Client: My target is a glyoxalase from Tessaracoccus, possibly just one domain of it: MRIAMVSIHVTEPAHAYRFYTEVLGFETSLALPESDVFVVNAPGQDLGLLLEPSDSALGEEYRSGLRAAGIPVLVMSTDTLFSDIERLRAEGVHFVGDVFRDASGEAINFSDSVGNLIQLHQGAL

The starting binder is an antibody Fv: VH: EVQLVESGGGLVQPGGSLRLSCAASGLIASLKGERWVRQAPGKGLEWVSLIKRSGSQYYADSVKGRFIISRHNSKNILYLQMNSLRAEDTAVYFCARFSIRAEEEVWGQGTAVTVSA VL: DIQLTQSPSFLSASVGDRVTITCRASQGIGLFVAWYQQKPGRAPKLLIYAAVLLASGVPSRFSGSGSGTVFTLTISSLQPEDFATYYCQQAYVVPFTFGQGTKLEIK

Predicted structure:
Amino acid sequence: MRIAMVSIHVTEPAHAYRFYTEVLGFETSLALPESDVFVVNAPGQDLGLLLEPSDSALGEEYRSGLRAAGIPVLVMSTDTLFSDIERLRAEGVHFVGDVFRDASGEAINFSDSVGNLIQLHQGAL
Amino acid sequence: EVQLVESGGGLVQPGGSLRLSCAASGLIASLKGERWVRQAPGKGLEWVSLIKRSGSQYYADSVKGRFIISRHNSKNILYLQMNSLRAEDTAVYFCARFSIRAEEEVWGQGTAVTVSA
Amino acid sequence: DIQLTQSPSFLSASVGDRVTITCRASQGIGLFVAWYQQKPGRAPKLLIYAAVLLASGVPSRFSGSGSGTVFTLTISSLQPEDFATYYCQQAYVVPFTFGQGTKLEIK
């Protein structure tokens, strides 16, 4: 068995869709603005990311609680961490804190502009 | 399998009111994008109204101020209260929702509204 | 409101033909166009969303293209079950308006 879809809660699904596709370069699996349904996937990855509206008490408490605690809702992998940071900064992405290092490699957090922190991680060589 | 069934249509005089209902059955928890679309006899589709899960309501200009979309969350029924009806409101009214689990739109069969003196 | 104009409004074609229907928006709507098929006495059926993506269960002979203000629906080899009326809908901003429709009939 494999994971076909996971969800994250976002403050504005249509805005999130544009951020994930236009800024992060994700592909569209579903985009139904009338239904507030947006599913994206990283290029070459057969895993749907559902951008769920955080408009219920439970969803909003979860999203805002993670954000307030500084906990990334996702970890994304890259082989080109520093060039990605440079590109994303040039596109106006807000990075939170500095690059940090541990035994697993190097990482930095950024805001997805729709209420979440995302961690970008490059593994050790 | 999700099914949508509209009801509440009928014959009404200009200035009158009707309330349409759209009941859902089957796997309900994954339904999104609750809305009404109408089609006058021999004419094309016209978007009428949408309600989001947040409760935000949206209307076509032709019905704004006269129609009220609402829903009963525990019964999973979508409503369209139609007031101050006019001859141009004569149409078949469809409800539609999207099922994330089935990855498809679900439409009702439509309910006919006739506004005539 | 965003107006959508379809062309042609009426099309006569034979089984096996390739047909193309155009939808023109009164302002830019990115990729946010849906295409619907409707047979008489039935509810509409979603064919294409986000201008190019095929809805679940729709045959691969259907395809969509375009961006901005001009969009097309193409049926690569017309089948008997494809004779219907086709609508585009913009899904960019409320109200989510429909085109006037294109009736596709057998020649």
């Amino acid at each position: 068995m494999r994971i076909a879809m996971v969800s994250i809660h976002v403050t504005e699904p249509a805005h999130a869709y544009r951020f994930y596709t236009e800024v992060l370069g994700f592909e569209t699996s579903l985009a139904l603005p009338e239904s507030d349904v947006f599913v994206v996937n990283a290029p070459g990855q057969d895993l749907g990311l559902l951008l769920e509206p955080s408009d219920s008490a439970l969803g909003e408490e979860y999203r805002s609680g993670l954000r307030a605690a500084g906990i990334p809702v996702l970890v994304m992998s890259t082989d080109t961490l520093f060039s990605d940071i440079e590109r994303l900064r040039a596109e106006g992405v807000h990075f939170v804190g500095d690059v940090f290092r541990d035994a697993s490699g190097e990482a930095i957090n950024f805001s997805d502009s729709v209420g979440n922190l995302i961690q970008l991680h490059q593994g050790a060589l | 399998e999700v099914q949508l069934v509209e009801s509440g249509g009928g014959l009404v005089q200009p200035g009158g009111s009707l309330r349409l209902s759209c009941a859902a059955s089957g796997l309900i928890a994954s339904l999104k994008g609750e809305r009404w679309v109408r089609q006058a006899p021999g004419k094309g589709l016209e978007w009428v109204s949408l309600i989001k899960r947040s409760g935000s309501q949206y209307y076509a200009d032709s019905v704004k101020g006269r129609f009220i979309i609402s829903r009963h969350n525990s019964k999973n029924i979508l409503y369209l209260q139609m007031n101050s009806l006019r001859a141009e409101d004569t149409a078949v009214y469809f409800c539609a929702r999207f099922s994330i689990r089935a990855e498809e739109e679900v439409w009702g069969q439509g309910t006919a509204v006739t506004v005539s003196a | 409101d965003i107006q959508l104009t379809q062309s042609p409004s009426f099309l006569s074609a034979s089984v096996g033909d390739r047909v193309t229907i155009t939808c023109r928006a009164s302002q830019g709507i990115g990729l946010f166009v849906a295409w619907y098929q409707q047979k008489p006495g039935r509810a509409p059926k979603l064919l294409i969303y986000a201008a190019v993506l095929l809805a679940s269960g729709v045959p691969s002979r259907f395809s969509g293209s375009g961006s901005g203000t001009v969009f097309t629906l193409t049926i690569s080899s017309l089948q008997p079950e494809d004779f219907a009326t086709y609508y585009c809908q913009q899904a960019y901003v409320v109200p989510f308006t429909f085109g006037q429709g294109t009736k596709l009939e057998i020649k």

How does it sit on the target?

Consultant: It has no reliably predicted position. All structures and binding effects here are computed, with no experimental measurement behind them. H: and L: mark the heavy and light chains, numbered sequentially rather than by an antibody scheme, and unprefixed residues belong to the target. Each trial is compared with the reference, the best design so far.

Client: Trial 1 combines H:K32G in CDR-H1 with H:F98Y in CDR-H3. What happens?

Consultant: Neither original residue has a contact we can trust. Predicted affinity falls. The mutations remove a positive charge and add a hydroxyl, but the binder remains unplaced, so contacts cannot explain the loss.

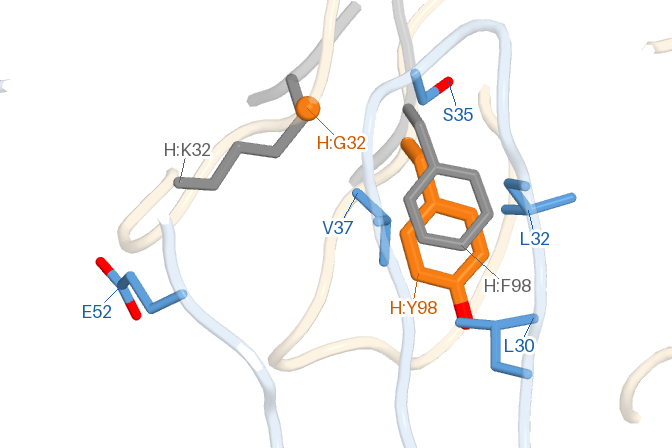
H:K32G and H:F98Y near target L30, L32, S35, V37 and E52, with old side chains gray, new ones orange and target residues blue. In every panel, a dashed line is a polar contact in that particular model; the description keeps to bonds found in a majority of the models.

Client: What about H:K52H in trial 2?

Consultant: This CDR-H2 lysine has no established partner either. Predicted binding is weaker. Histidine is shorter and mostly uncharged, but without a dependable pose I cannot say whether that is why.

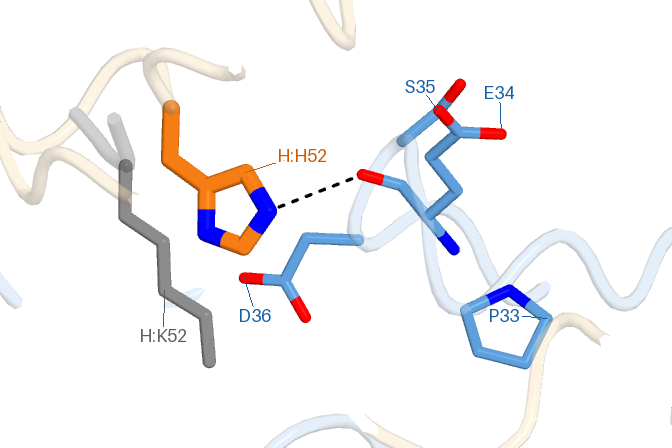
H:K52H with target P33, E34, S35 and D36.

Client: Trial 3 reverses a charge in CDR-H1 with H:R35D.

Consultant: The arginine's contacts are likewise unknown. Computed binding goes down, and the binder's position stays uncertain, leaving no structural explanation.

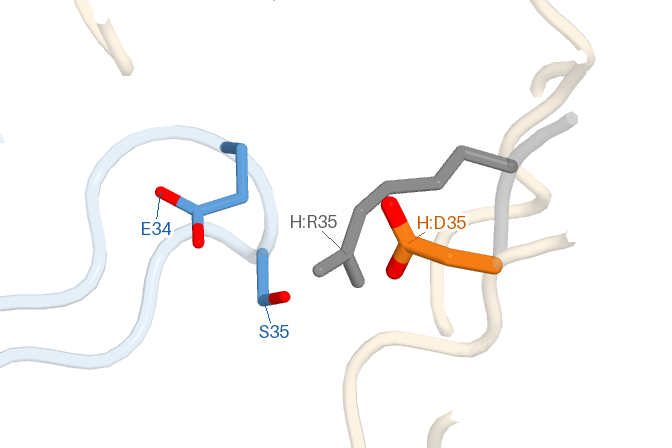
H:R35D with target E34 and S35.

Client: And trial 4, L:A91Q?

Consultant: That lengthens a CDR-L3 alanine with no known contact. The modelled interface improves greatly. The binder now takes a definite position, with L:Q91 against P33 and E34 in a short target helix. Glutamine probably supplies reach that alanine lacks, along with an amide suited to polar surroundings. This design becomes the reference.

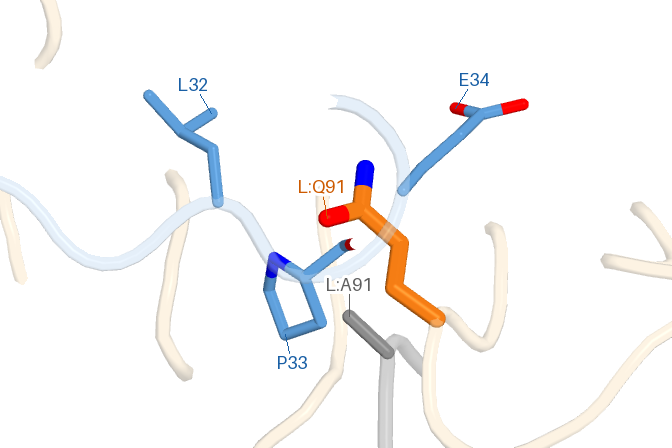
L:A91Q with target L32, P33 and E34.

Client: Trial 5 pairs H:F98Y with L:F96P. What do those residues touch?

Consultant: H:F98 lies against L30, L32, S35 and V37, a mostly hydrophobic patch, and L:F96 in CDR-L3 rests on E34. Predicted affinity decreases sharply, and the pose becomes uncertain again. A hydroxyl may be unwelcome among those nonpolar side chains, while proline removes an aromatic surface and constrains the loop. Either could be responsible.

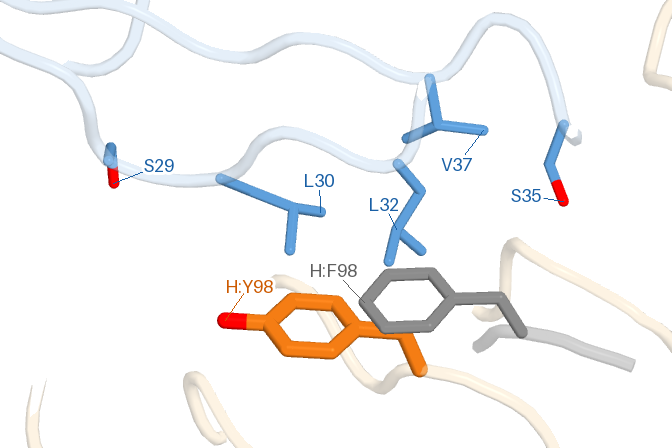
H:F98Y with target S29, L30, L32, S35 and V37.

Client: How does trial 6 go, with H:L50H and L:F96H?

Consultant: H:L50 in CDR-H2 and L:F96 both press against E34. With two histidines, the modelled interface deteriorates badly, and no clear placement survives. The glutamate's surroundings may need nonpolar packing that these polar rings cannot supply, though the two effects are not separable.

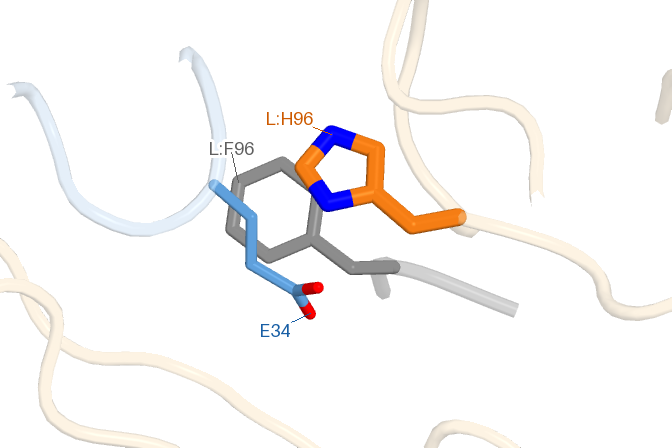
L:F96H with target E34.

Client: Trial 7 brings H:K52R and L:G30Y.

Consultant: H:K52 forms a salt bridge with D36, while L:G30 in CDR-L1 has no consistent contact. Predicted affinity rises. H:R52 trades the salt bridge for packing on D36 and hydrogen bonds to the backbone of P33 and E34. L:Y30 reaches another helix, lying against R18 and E22 and hydrogen bonding to E22. Elsewhere, L:Q91 gains a hydrogen bond to the E34 backbone, and H:L50 loses touch with E34.

Arginine's several donors and tyrosine's added surface could both help, so the credit stays with the pair. Both enter the reference.

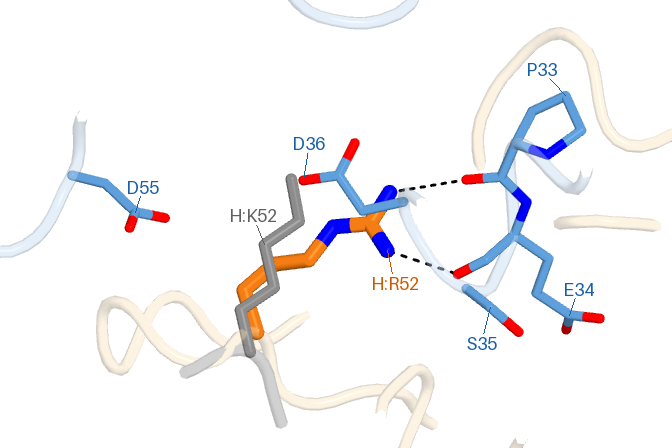
H:K52R with target P33, E34, S35, D36 and D55.

Client: What does L:Y30W do in trial 8?

Consultant: It replaces the tyrosine that covers R18 and hydrogen bonds to E22. Predicted binding is weaker. Tryptophan touches Y17 as well as R18 and E22, but the hydrogen bond to E22 disappears, as does the one from L:Q91 to the E34 backbone. The extra surface apparently cannot make up for those polar contacts.

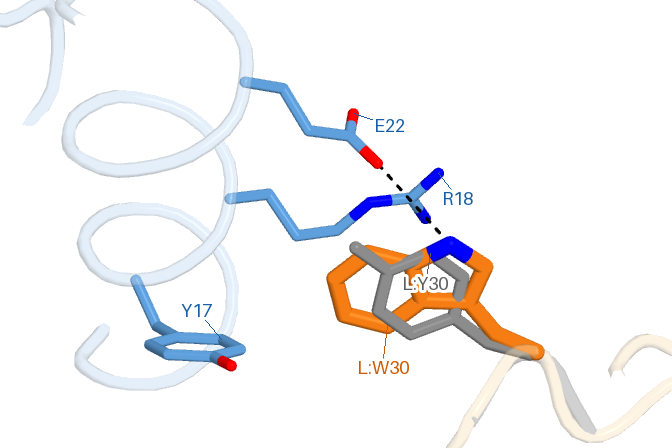
L:Y30W with target Y17, R18 and E22.

Client: Trial 9 tries H:S54Y together with L:Y30F.

Consultant: H:S54 in CDR-H2 touches the loop residue D55, and L:Y30 engages R18 and E22. Computed binding goes down steeply. H:Y54 contacts S56 instead, L:F30 keeps only R18, and L:F32 picks up A14. Losing E22 fits the tryptophan result in suggesting that the tyrosine hydroxyl matters, but the new bulk at H:54 may also contribute.

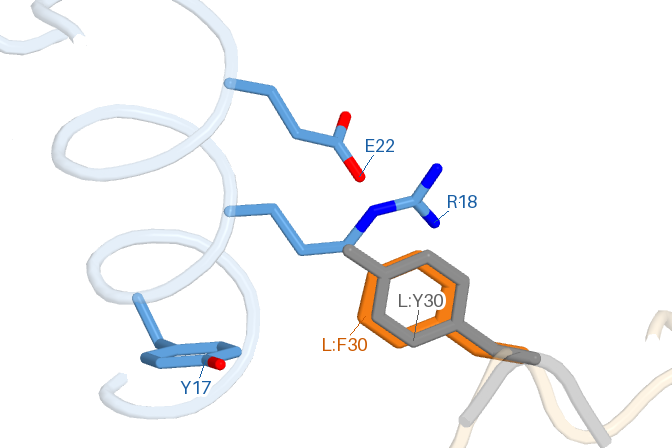
L:Y30F with target Y17, R18 and E22.

Client: And H:R52K with L:F32R, in trial 10?

Consultant: H:R52 holds the backbone of P33 and E34 and touches D36. L:F32 in CDR-L1 nestles against Y17, P33 and F38. Predicted affinity falls a long way, and the binder has no dependable position. Lysine at H:52 allowed a pose earlier, so I suspect the charge placed among those rings, although this trial does not isolate it.

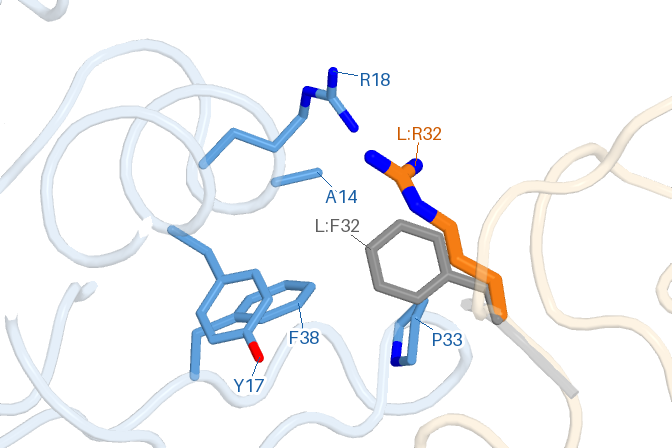
L:F32R with target A14, Y17, R18, P33 and F38.

Client: Trial 11 combines H:K32G and L:Q91L.

Consultant: H:K32 lies along S35 and V37 and forms a salt bridge with E52. L:Q91 touches P33 and E34 and hydrogen bonds to the E34 backbone. Predicted binding is much weaker, with no trustworthy pose. Glycine cannot make that salt bridge, nor leucine that hydrogen bond, so two likely anchors go at once.

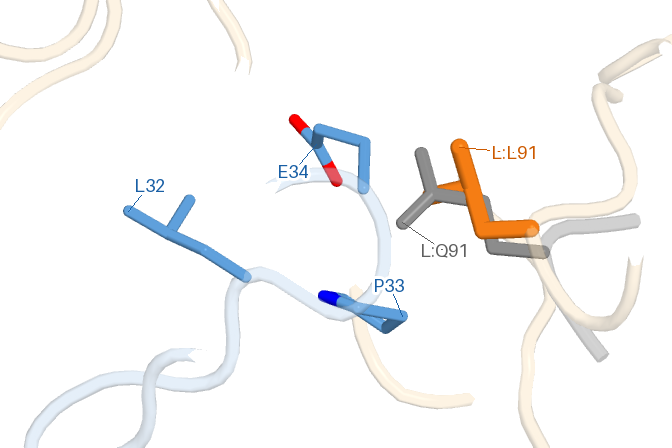
L:Q91L with target L32, P33 and E34.

Client: What about H:E103R and L:Y49F in trial 12?

Consultant: H:E103 in CDR-H3 touches L30. The framework residue L:Y49 covers L30, A31 and L32 on a target strand and hydrogen bonds to the S29 backbone. Predicted affinity increases. L:F49 keeps the packing without the hydrogen bond, while H:R103 still touches L30 and bonds to both the backbone and side chain of S29. H:F98 loses its contact with S35.

Arginine seems to take over the tyrosine's polar role, and removing a negative charge may suit this acidic target. Neither mutation is tested alone, and both join the reference.

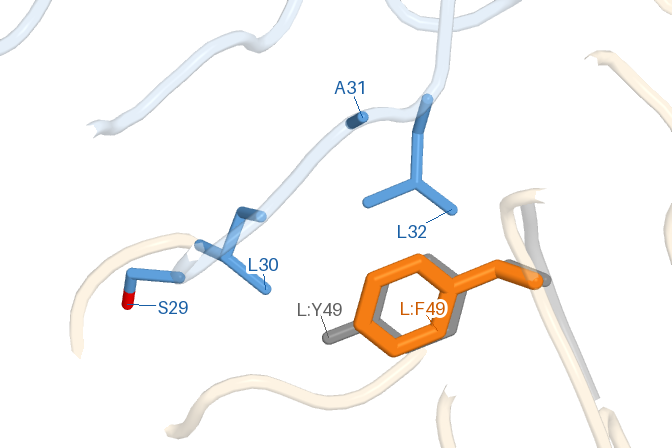
L:Y49F with target S29, L30, A31 and L32.

Client: Trial 13 is L:F96D on its own.

Consultant: That phenylalanine still rests against E34. The modelled interface deteriorates severely, and the pose is no longer credible. Aspartate removes the ring and would put a negative charge beside the glutamate. Repulsion may contribute, but the designs with proline or histidine here also lose their pose, so the missing phenyl packing is a plausible common cause.

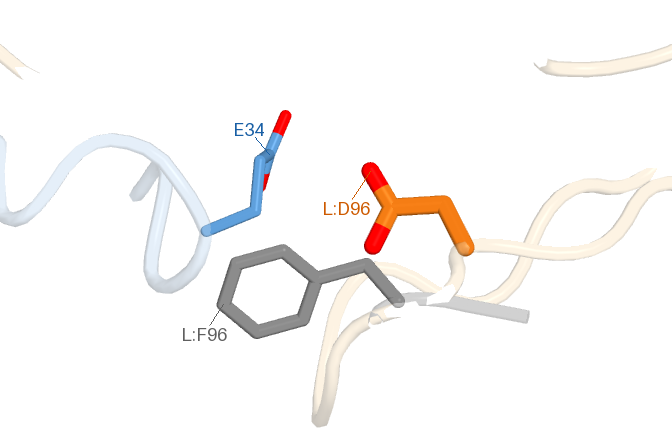
L:F96D with target E34.

Client: And H:K32R in trial 14?

Consultant: The lysine touches V37 and pairs with E52. Computed binding is essentially unchanged. Arginine keeps both contacts and adds S35, suggesting that either long, positive side chain serves. The reference retains lysine.

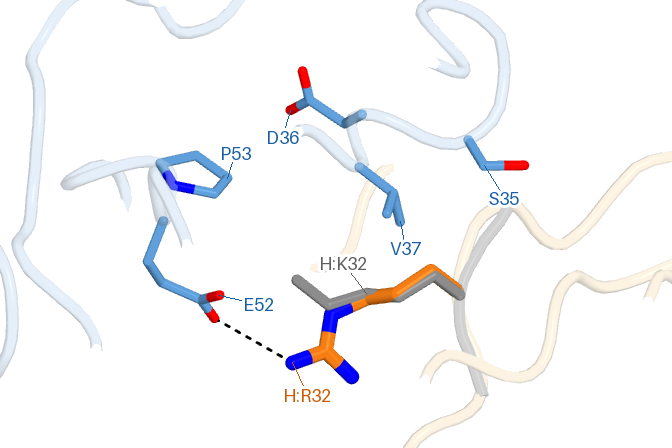
H:K32R with target S35, D36, V37, E52 and P53.

Client: Which design is best overall?

Consultant: The one from trial 12, carrying H:K52R, H:E103R, L:G30Y, L:Y49F and L:A91Q. It has a well-defined modelled interface and far stronger predicted binding than the start: VH: EVQLVESGGGLVQPGGSLRLSCAASGLIASLKGERWVRQAPGKGLEWVSLIRRSGSQYYADSVKGRFIISRHNSKNILYLQMNSLRAEDTAVYFCARFSIRAREEVWGQGTAVTVSA VL: DIQLTQSPSFLSASVGDRVTITCRASQGIYLFVAWYQQKPGRAPKLLIFAAVLLASGVPSRFSGSGSGTVFTLTISSLQPEDFATYYCQQQYVVPFTFGQGTKLEIK

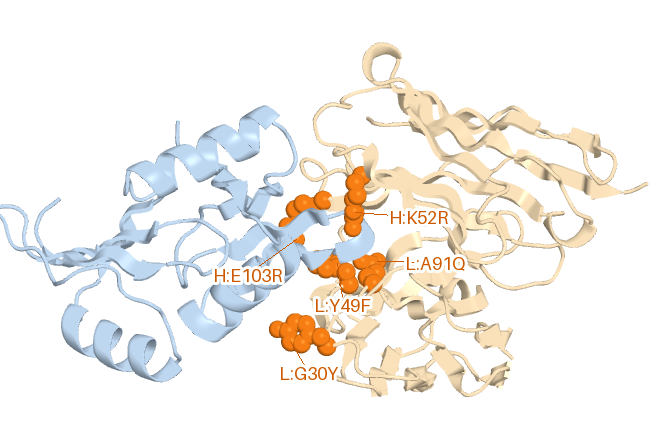
The whole final complex, with the target pale blue, the binder pale orange and side chains that differ from the start as orange spheres.

Client: So what does this target want from a binder?

Consultant: The predictions favor enclosing P33 and E34 with both donors and packing. Glutamine at L:91, the only single mutation to give a gain, and arginine at H:52 bond to the backbone there. H:R35 forms a salt bridge with E34, H:W47 and L:Q89 hydrogen bond to it, and L:F96 rests against it. H:E105 puts a like charge nearby, an untested possible weakness.

Around that center, they favor nonpolar side chains on hydrophobic patches: H:F98 on L30, L32 and V37, H:I100 on M5, V37 and L50, L:F49 along L30 to L32, and L:F32 on Y17, P33 and F38. Polar partners complete the site, with lysine or arginine at H:32 for E52, H:R53 for E52 and D55, H:R103 for S29, and tyrosine at L:30 for E22.

They argue against an acid at L:96 and against trading the hydroxyl at L:30 for a bigger ring. Less certainly, since the evidence comes from paired mutations, they discourage charge at L:32, added polarity at H:98, and removing the anchoring groups at H:32 and L:91.